Q: The target is a conjugal transfer protein from Bacillota.

Target sequence: MLHTLKKDGVVLPNKLWECANGEGHITNVLKHWGHDVVTSDLIDRGSIDKKIDFLKIEDNPYKRRSIITNPPYKQSLEFVRKSIDILETGELAIFHLKIQFLEGKERYKFFKENPPKYVYIHSSRVRCAMNGDFEKYKASAVCYCWFVFEKGFDGETTIRWIE

Starting minibinder: GRTIRVRSIEMILMVAYLSLMESLRRDGEFNTPEGRALLKRMQRLLKTIDANDPAALAQARRRVAQDKAERASQ

Computed backbone of the complex, before any changes:
């Protein structure tokens, strides 16, 4: 997931906020790479910096940070909307979501108003079977993407395949 | 991997799914029930878009083919 971005030369901002930290899979990799990461979640599993209901905040508690996360599936669009709302111009909202995030009438309207700057598509398909198990093709074939939104962006979307 | 630049959500969707179908075929992923179901879902989506904007699908197919040819030449 993140390893394929780095292998392909994708440069992430140094200062990041993981706002749906979960078990810390994204955060642990980013910190290992030397990123300055703050963490939050609705649930404190003992490893987050602050317990925050991301969708209910009105003011950005972590200025000068881009956002990177894999949000709860049912609230994916709400997380993206909130991120773009609270970020400052030029900051990134970086989301790991299934390719199906591109589908649906409400998401369609959102994308017309808020085009992503990048869409990184995993070329080798399922690296994350259920529970992160890489058992070969017994799990569903699930295609994930990194969607990168930049606050204030109104240009062409770059689609890139990553290993 | 090479990049493809697109201006509309329709083109993003079509380019992404056409490219993914090519990769899945190359890797033999359509030889499982899950892979065949995914292929059918993707084909159904592309048919719906094609019915509304056939020129857009044709353009997306050309962009994906061009990208594939450029990758093969490297």
């Amino acid at each position: 997931m993140l390893h394929t971005l780095k292998k392909d030369g994708v440069v992430l901002p140094n200062k990041l906020w993981e706002c749906a930290n979960g078990e810390g899979h994204i955060t642990n990799v980013l910190k290992h790479w030397g990123h300055d990461v703050v963490t939050s979640d609705l649930i404190d599993r003992g490893s987050i910096d602050k317990k925050i209901d991301f969708l209910k905040i009105e003011d950005n508690p972590y200025k000068r940070r881009s956002i990177i996360t894999n949000p709860p599936y049912k609230q994916s669009l709400e997380f993206v909307r909130k991120s773009i709302d609270i970020l400052e111009t030029g900051e990134l909202a970086i989301f790991h979501l299934k390719i199906q995030f591109l589908e649906g009438k409400e998401r369609y309207k959102f994308f017309k108003e808020n085009p992503p700057k990048y869409v990184y598509i995993h070329s080798s398909r399922v690296r994350c079977a259920m529970n992160g198990d890489f058992e070969k093709y017994k799990a569903s074939a699930v295609c994930y993407c990194w969607f990168v939104f930049e606050k204030g962006f109104d240009g062409e979307t770059t689609i890139r395949w990553i290993e | 991997g090479r990049t493809i630049r697109v201006r509309s959500i329709e083109m993003i969707l079509m380019v992404a799914y056409l490219s993914l179908m090519e990769s899945l075929r190359r890797d033999g992923e359509f030889n499982t029930p899950e892979g065949r179901a995914l292929l059918k879902r993707m084909q159904r989506l592309l048919k719906t878009i094609d019915a509304n904007d056939p020129a857009a699908l044709a353009q997306a197919r050309r962009r994906v083919a061009q990208d594939k040819a450029e990758r093969a030449s490297q």

A: All structures and binding outcomes here are computer predictions, not laboratory measurements.

Q: The first design changes binder valine 6 to isoleucine and arginine 7 to phenylalanine. Val6, in the binder's strand, pairs its backbone with target Thr157 and touches Ile159, while Arg7 rests on target Glu156. What happens?

A: The pair is computed to be unfavorable. No reliable bound structure emerges, and either mutation could be responsible.

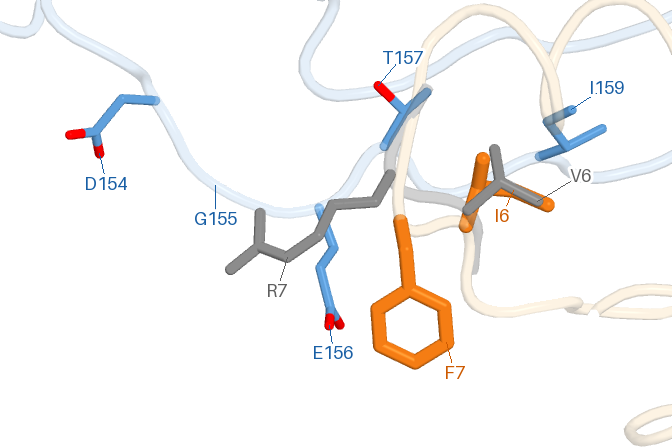
Valine 6 to isoleucine and arginine 7 to phenylalanine near target Glu156, Thr157 and Ile159, with old side chains gray, new ones orange and target residues blue. In every panel, a dashed line is a polar contact in that particular model; the text goes by what most predictions agree on, which may be fewer bonds.

Q: What about valine 6 to asparagine alone?

A: This is also computed to be unfavorable, with an uncertain pose. Asparagine is polar and a poor strand former, so it probably suits the spot beside target Ile159 less well.

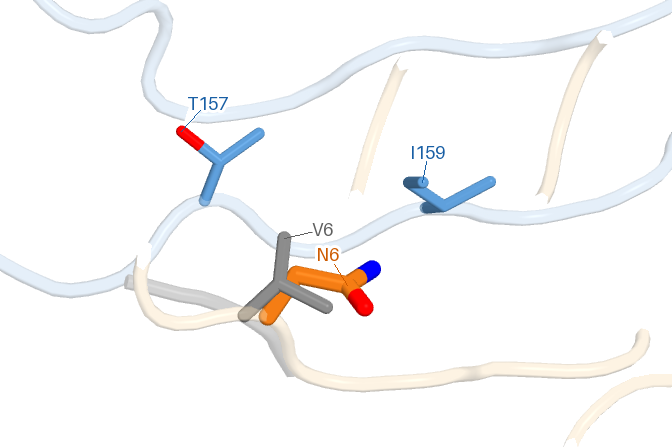
Valine 6 to asparagine, near target Thr157 and Ile159.

Q: Binder Thr3 lies against target Thr158 and Arg160. How does threonine 3 to tyrosine fare?

A: It is computed to be about neutral, so the starting design remains the template. The ring's contacts cannot be placed with confidence.

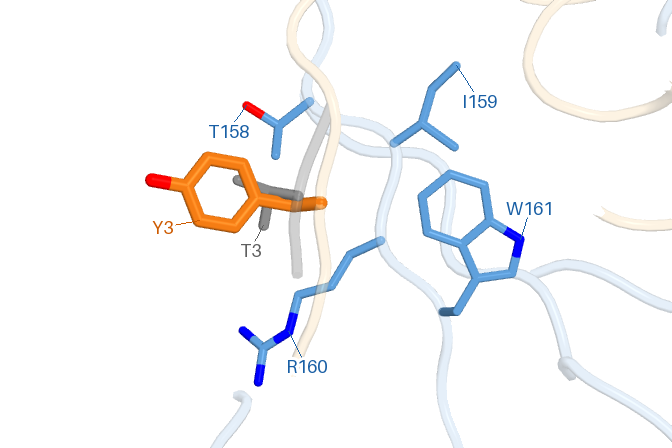
Threonine 3 to tyrosine, near target Thr158 and Arg160.

Q: In the binder's first helix, Tyr17 touches target Ile99 and hydrogen-bonds to Glu103, and Ser19 meets target Trp161. What of tyrosine 17 to tryptophan with serine 19 to tyrosine?

A: Together they are computed to be unfavorable, and give no dependable pose. Two larger side chains may crowd the helix's binding face.

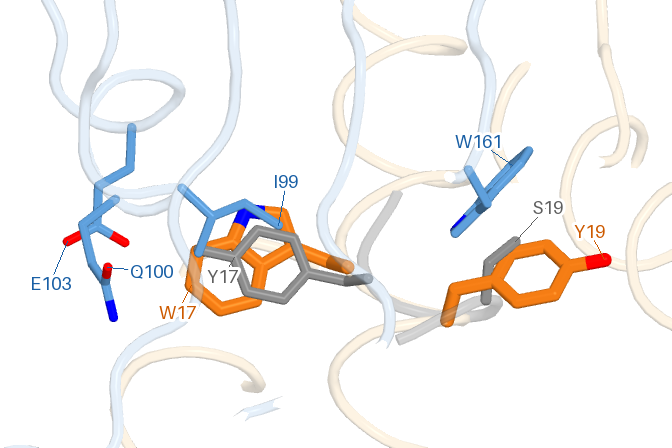
Tyrosine 17 to tryptophan and serine 19 to tyrosine, near target Ile99, Glu103 and Trp161.

Q: And valine 6 to tyrosine, back beside target Ile159?

A: The change is computed to be unfavorable, again without a trustworthy structure. With every replacement there faring worse, the site seems to prefer something small and nonpolar.

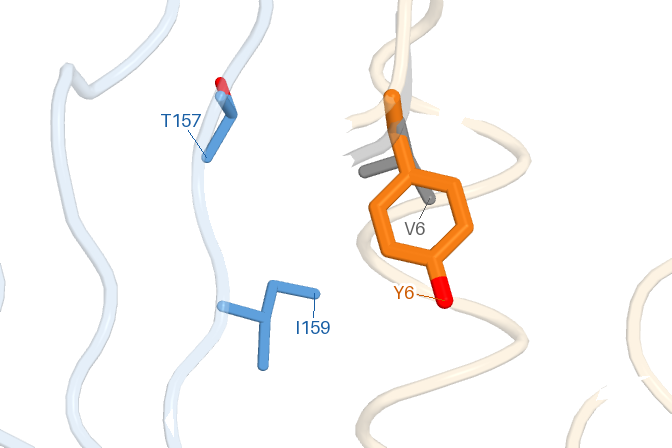
Valine 6 to tyrosine, near target Thr157 and Ile159.

Q: What does serine 19 to threonine do, next to target Trp161?

A: It is computed to be favorable and becomes the template. Thr19 hydrogen-bonds to Trp161 and touches target Ile121 and Ser123. An added methyl group plausibly fills space where a tyrosine ring may be too big.

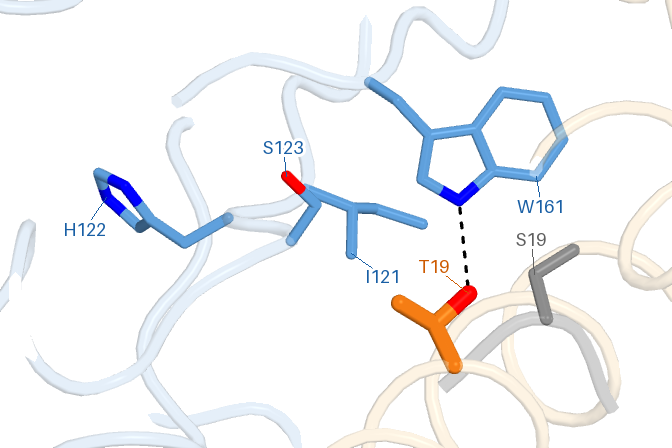
Serine 19 to threonine, near target Ile121, Ser123 and Trp161.

Q: Next come arginine 2 to serine and arginine 26 to histidine. Arg2 pairs its backbone with target Trp161 and leans on it, and Arg26 hydrogen-bonds to the backbone of target Ser123.

A: That design is computed to be unfavorable. Ser2 keeps both contacts, while His26 gives up its hydrogen bond and rests on target Arg125. The lost bond may matter, though neither mutation is isolated.

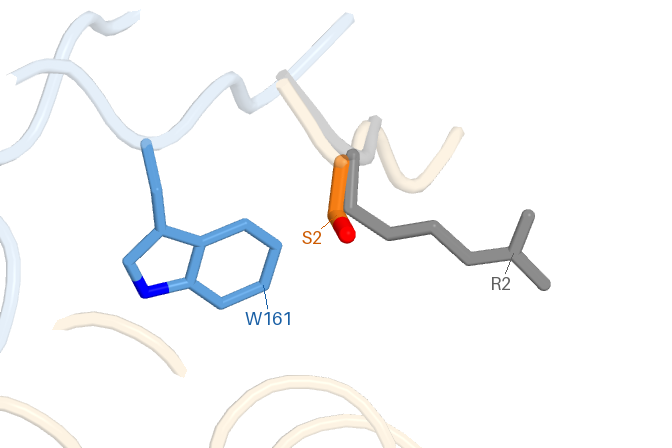
Arginine 2 to serine, beside target Trp161.

Q: How about leucine 13 to isoleucine, leucine 24 to tyrosine and glutamate 29 to phenylalanine? Leu13 touches target Ile99, Leu102 and Glu103. Leu24 grazes target Arg125, with which Glu29 forms a salt bridge.

A: The trio is computed to be favorable, and all three enter the template. Ile13 retains only Leu102, while both new rings lie against Arg125. Aromatic rings suit arginine's flat, charged end, but the credit cannot be divided.

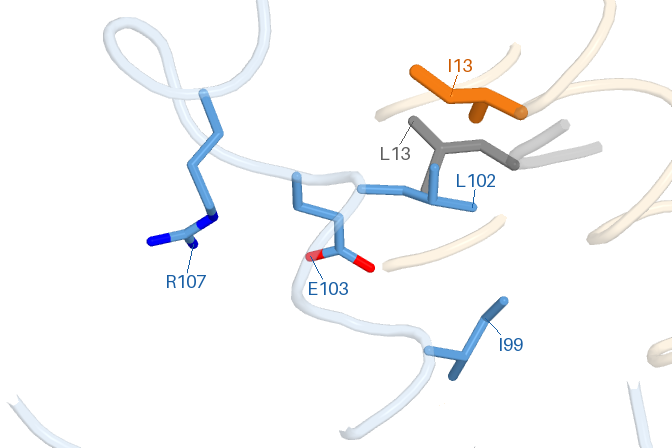
Leucine 13 to isoleucine, near target Ile99, Leu102 and Glu103.

Q: Binder Met14 has no lasting contact with the target. Does methionine 14 to alanine matter?

A: Yes, it is computed to be favorable and is kept. Ala14 makes no lasting contact either, so the interface offers no explanation. Alanine's preference for helices might contribute.

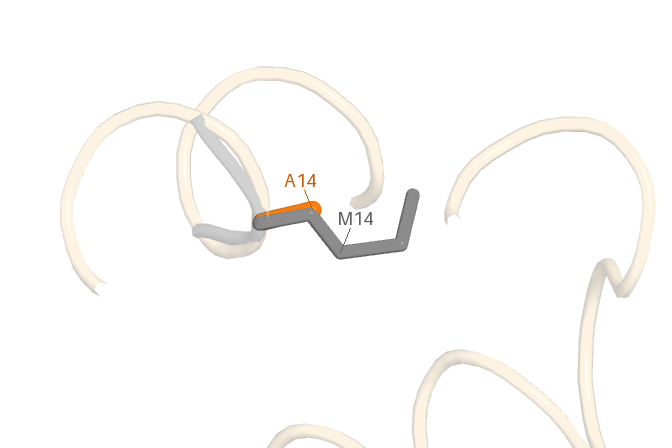
Methionine 14 to alanine, with no target residue close enough to show.

Q: Consider isoleucine 4 to leucine, aspartate 27 to threonine and phenylalanine 29 to methionine. Ile4 pairs with the backbone of target Ile159 and touches Trp161. Asp27 forms a salt bridge with target Arg125, where Phe29 also rests.

A: The net effect is computed to be neutral, and the template stays. Leu4 preserves the strand contacts, but Thr27, Met29 and Tyr24 all let go of Arg125. New packing along the binder's first helix may compensate.

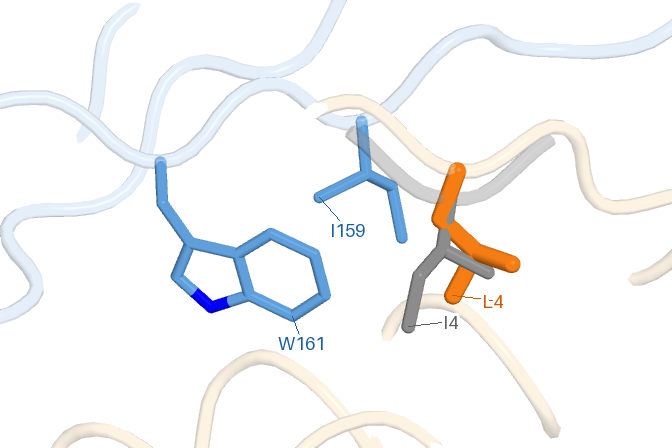
Isoleucine 4 to leucine, near target Ile159 and Trp161.

Q: And glutamate 34 to glutamine, in the binder's second helix, where Glu34 makes no consistent target contact?

A: It is computed to make little difference and is not kept. Gln34 only brushes target Ala139, suggesting a peripheral position.

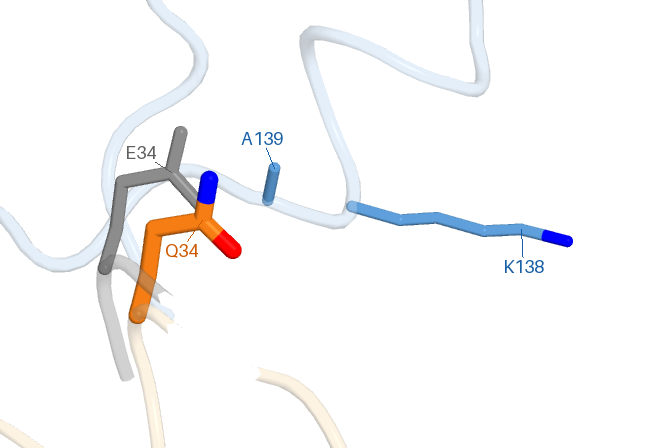
Glutamate 34 to glutamine, near target Lys138 and Ala139.

Q: Binder Ile13 now lightly touches target Leu102 and Tyr108. What about isoleucine 13 to arginine?

A: The swap is computed to be unfavorable. Arg13 packs against both, but binder Glu10 loses its salt bridge to target Lys112. A positive charge nearby may disturb that pairing.

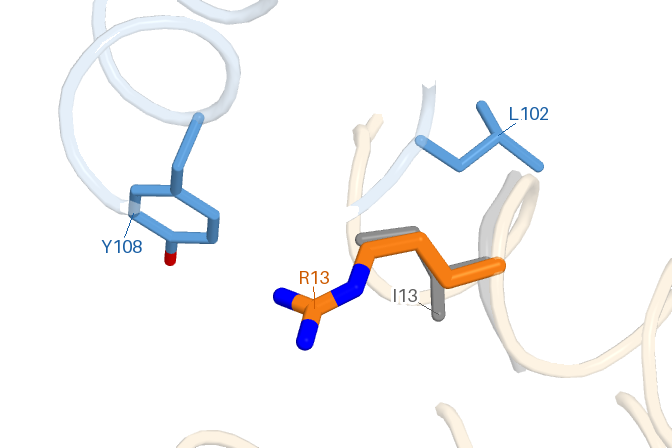
Isoleucine 13 to arginine, near target Leu102 and Tyr108.

Q: Another design combines phenylalanine 29 to glutamate with leucine 38 to lysine. Phe29 lies on target Arg125, and Leu38 has no regular target partner.

A: Computed to be favorable, this pair joins the template. The restored Glu29 and the new Lys38 both hydrogen-bond to the backbone of target Ala141. That polar anchor may explain the gain, and it suggests Phe29 was dispensable.

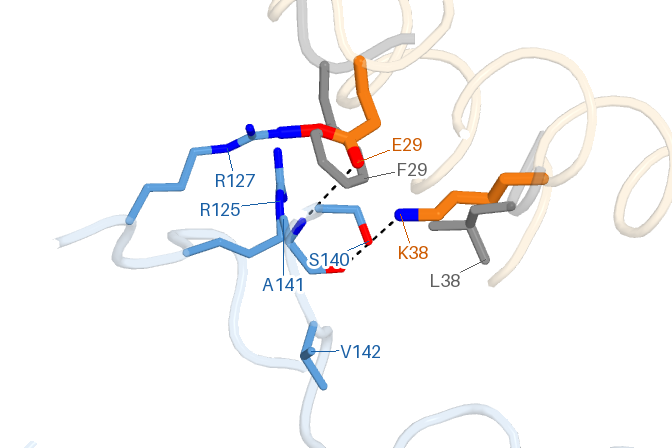
Phenylalanine 29 to glutamate and leucine 38 to lysine, near target Arg125 and Ala141.

Q: Early in the first helix, binder Ile9 sits against target Tyr108, Phe111 and Lys112. What does isoleucine 9 to proline do?

A: It is computed to be strongly unfavorable. Pro9 touches the same residues, yet binder Glu10 loses its salt bridge. Proline's short, rigid ring may fit the patch poorly and shift the helix.

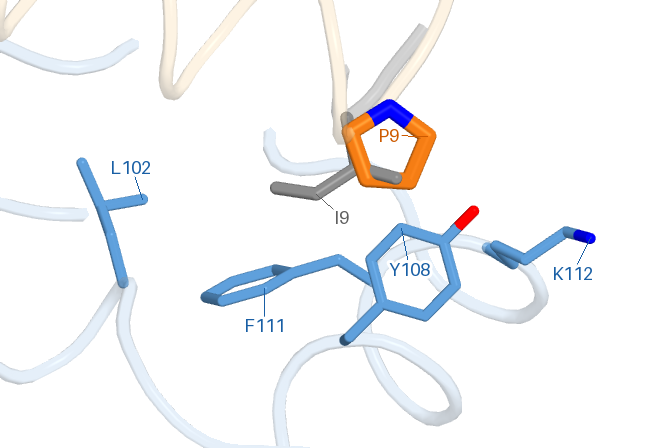
Isoleucine 9 to proline, near target Tyr108, Phe111 and Lys112.

Q: What of glutamate 10 to aspartate, leucine 20 to glutamate and asparagine 52 to aspartate? Glu10 and Asn52 hydrogen-bond to target Tyr108, Glu10 also pairs with Lys112, and Leu20 touches target Ile99 and Cys143.

A: The set is computed to be unfavorable. The shorter Asp10 holds Tyr108 but misses Lys112, Asp52 loses its contact, and Glu20 puts a charge against the same nonpolar neighbors. Any of these could contribute.

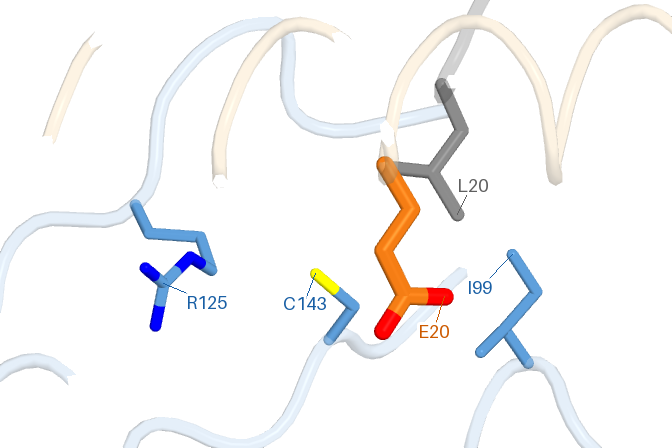
Leucine 20 to glutamate, near target Ile99 and Cys143.

Q: And glutamate 10 to arginine alone, facing target Tyr108 and Lys112?

A: The effect is computed to be highly unfavorable. Arg10 still bonds to Tyr108, but the salt bridge is gone, probably replaced by repulsion from Lys112.

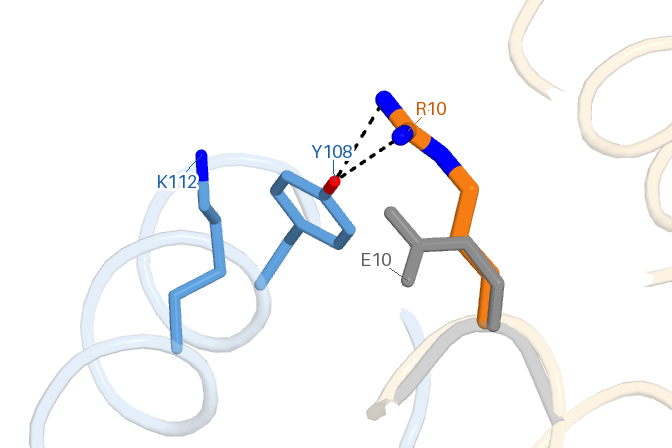
Glutamate 10 to arginine, near target Tyr108 and Lys112.

Q: Binder Ile12 nestles among target Leu102, Pro116 and Thr157. How does isoleucine 12 to lysine fare?

A: It is computed to be very unfavorable, leaving no credible pose. Burying a charge in this largely hydrophobic pocket is the likely cost.

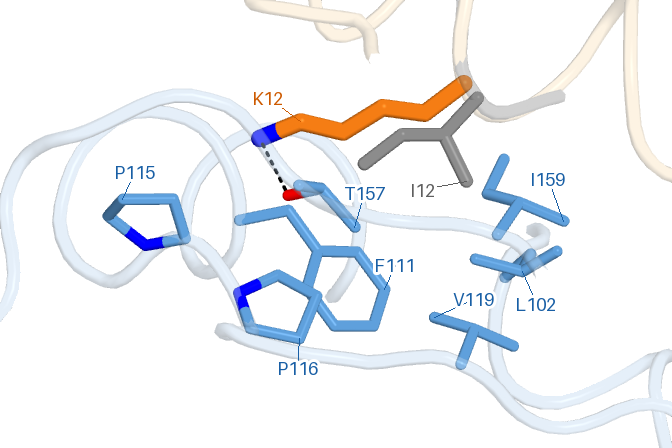
Isoleucine 12 to lysine, near target Leu102, Pro116 and Thr157.

Q: What about isoleucine 9 to tyrosine with glutamate 29 to arginine? Ile9 contacts target Tyr108, Phe111 and Lys112, and Glu29 bonds to target Ala141.

A: The combination is computed to be unfavorable. Tyr9 gains a hydrogen bond to the backbone of target Leu102 but leaves Lys112, while Arg29 merely skims Ala141. Binder Tyr17 also loses contacts, so the ring may displace the helix, though either mutation could be the cause.

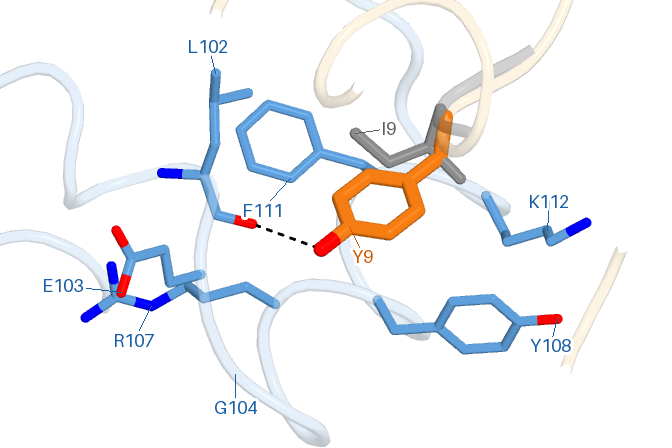
Isoleucine 9 to tyrosine, near target Leu102, Tyr108, Phe111 and Lys112.

Q: Which design is best overall?

A: The template carrying Ile13, Ala14, Thr19, Tyr24 and Lys38, with Glu29 restored. It is computed to be far more favorable than the start, with a confidently predicted interface.

Final sequence: GRTIRVRSIEMIIAVAYLTLMESYRRDGEFNTPEGRAKLKRMQRLLKTIDANDPAALAQARRRVAQDKAERASQ

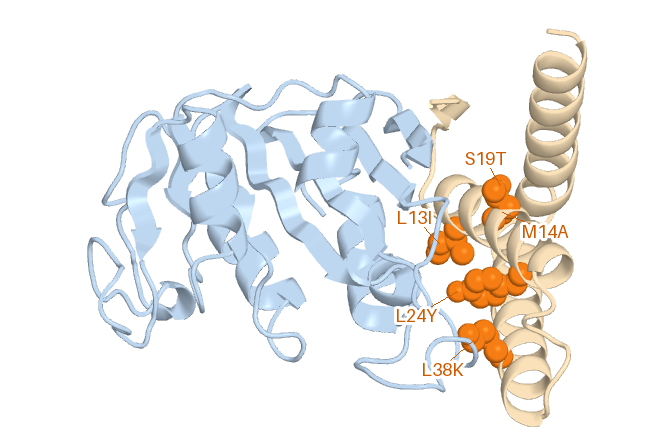
The final complex, with the target pale blue, the binder pale orange and side chains that differ from the start as orange spheres.

Q: What does this target want from a binder?

A: The predictions favor a strand, around binder positions 2 to 6, paired with target Thr157 through Trp161 and keeping a small valine at 6. In the first helix they favor nonpolar Ile9 against target Tyr108 and Phe111, Ile12 in the pocket by target Leu102, and a glutamate at 10 to reach target Lys112. Further along, the preferred design sets Tyr17 by target Glu103, a compact Thr19 by target Trp161 and Leu20 by target Ile99, with Glu29 and Lys38 bonding to the backbone of target Ala141.

They disfavor proline at 9, positive charge at 10, 12 or 13, and polar or bulky residues at 6. Large rings at 9 or 19 and an acid at 20 are also suspect, although those appear only alongside other mutations.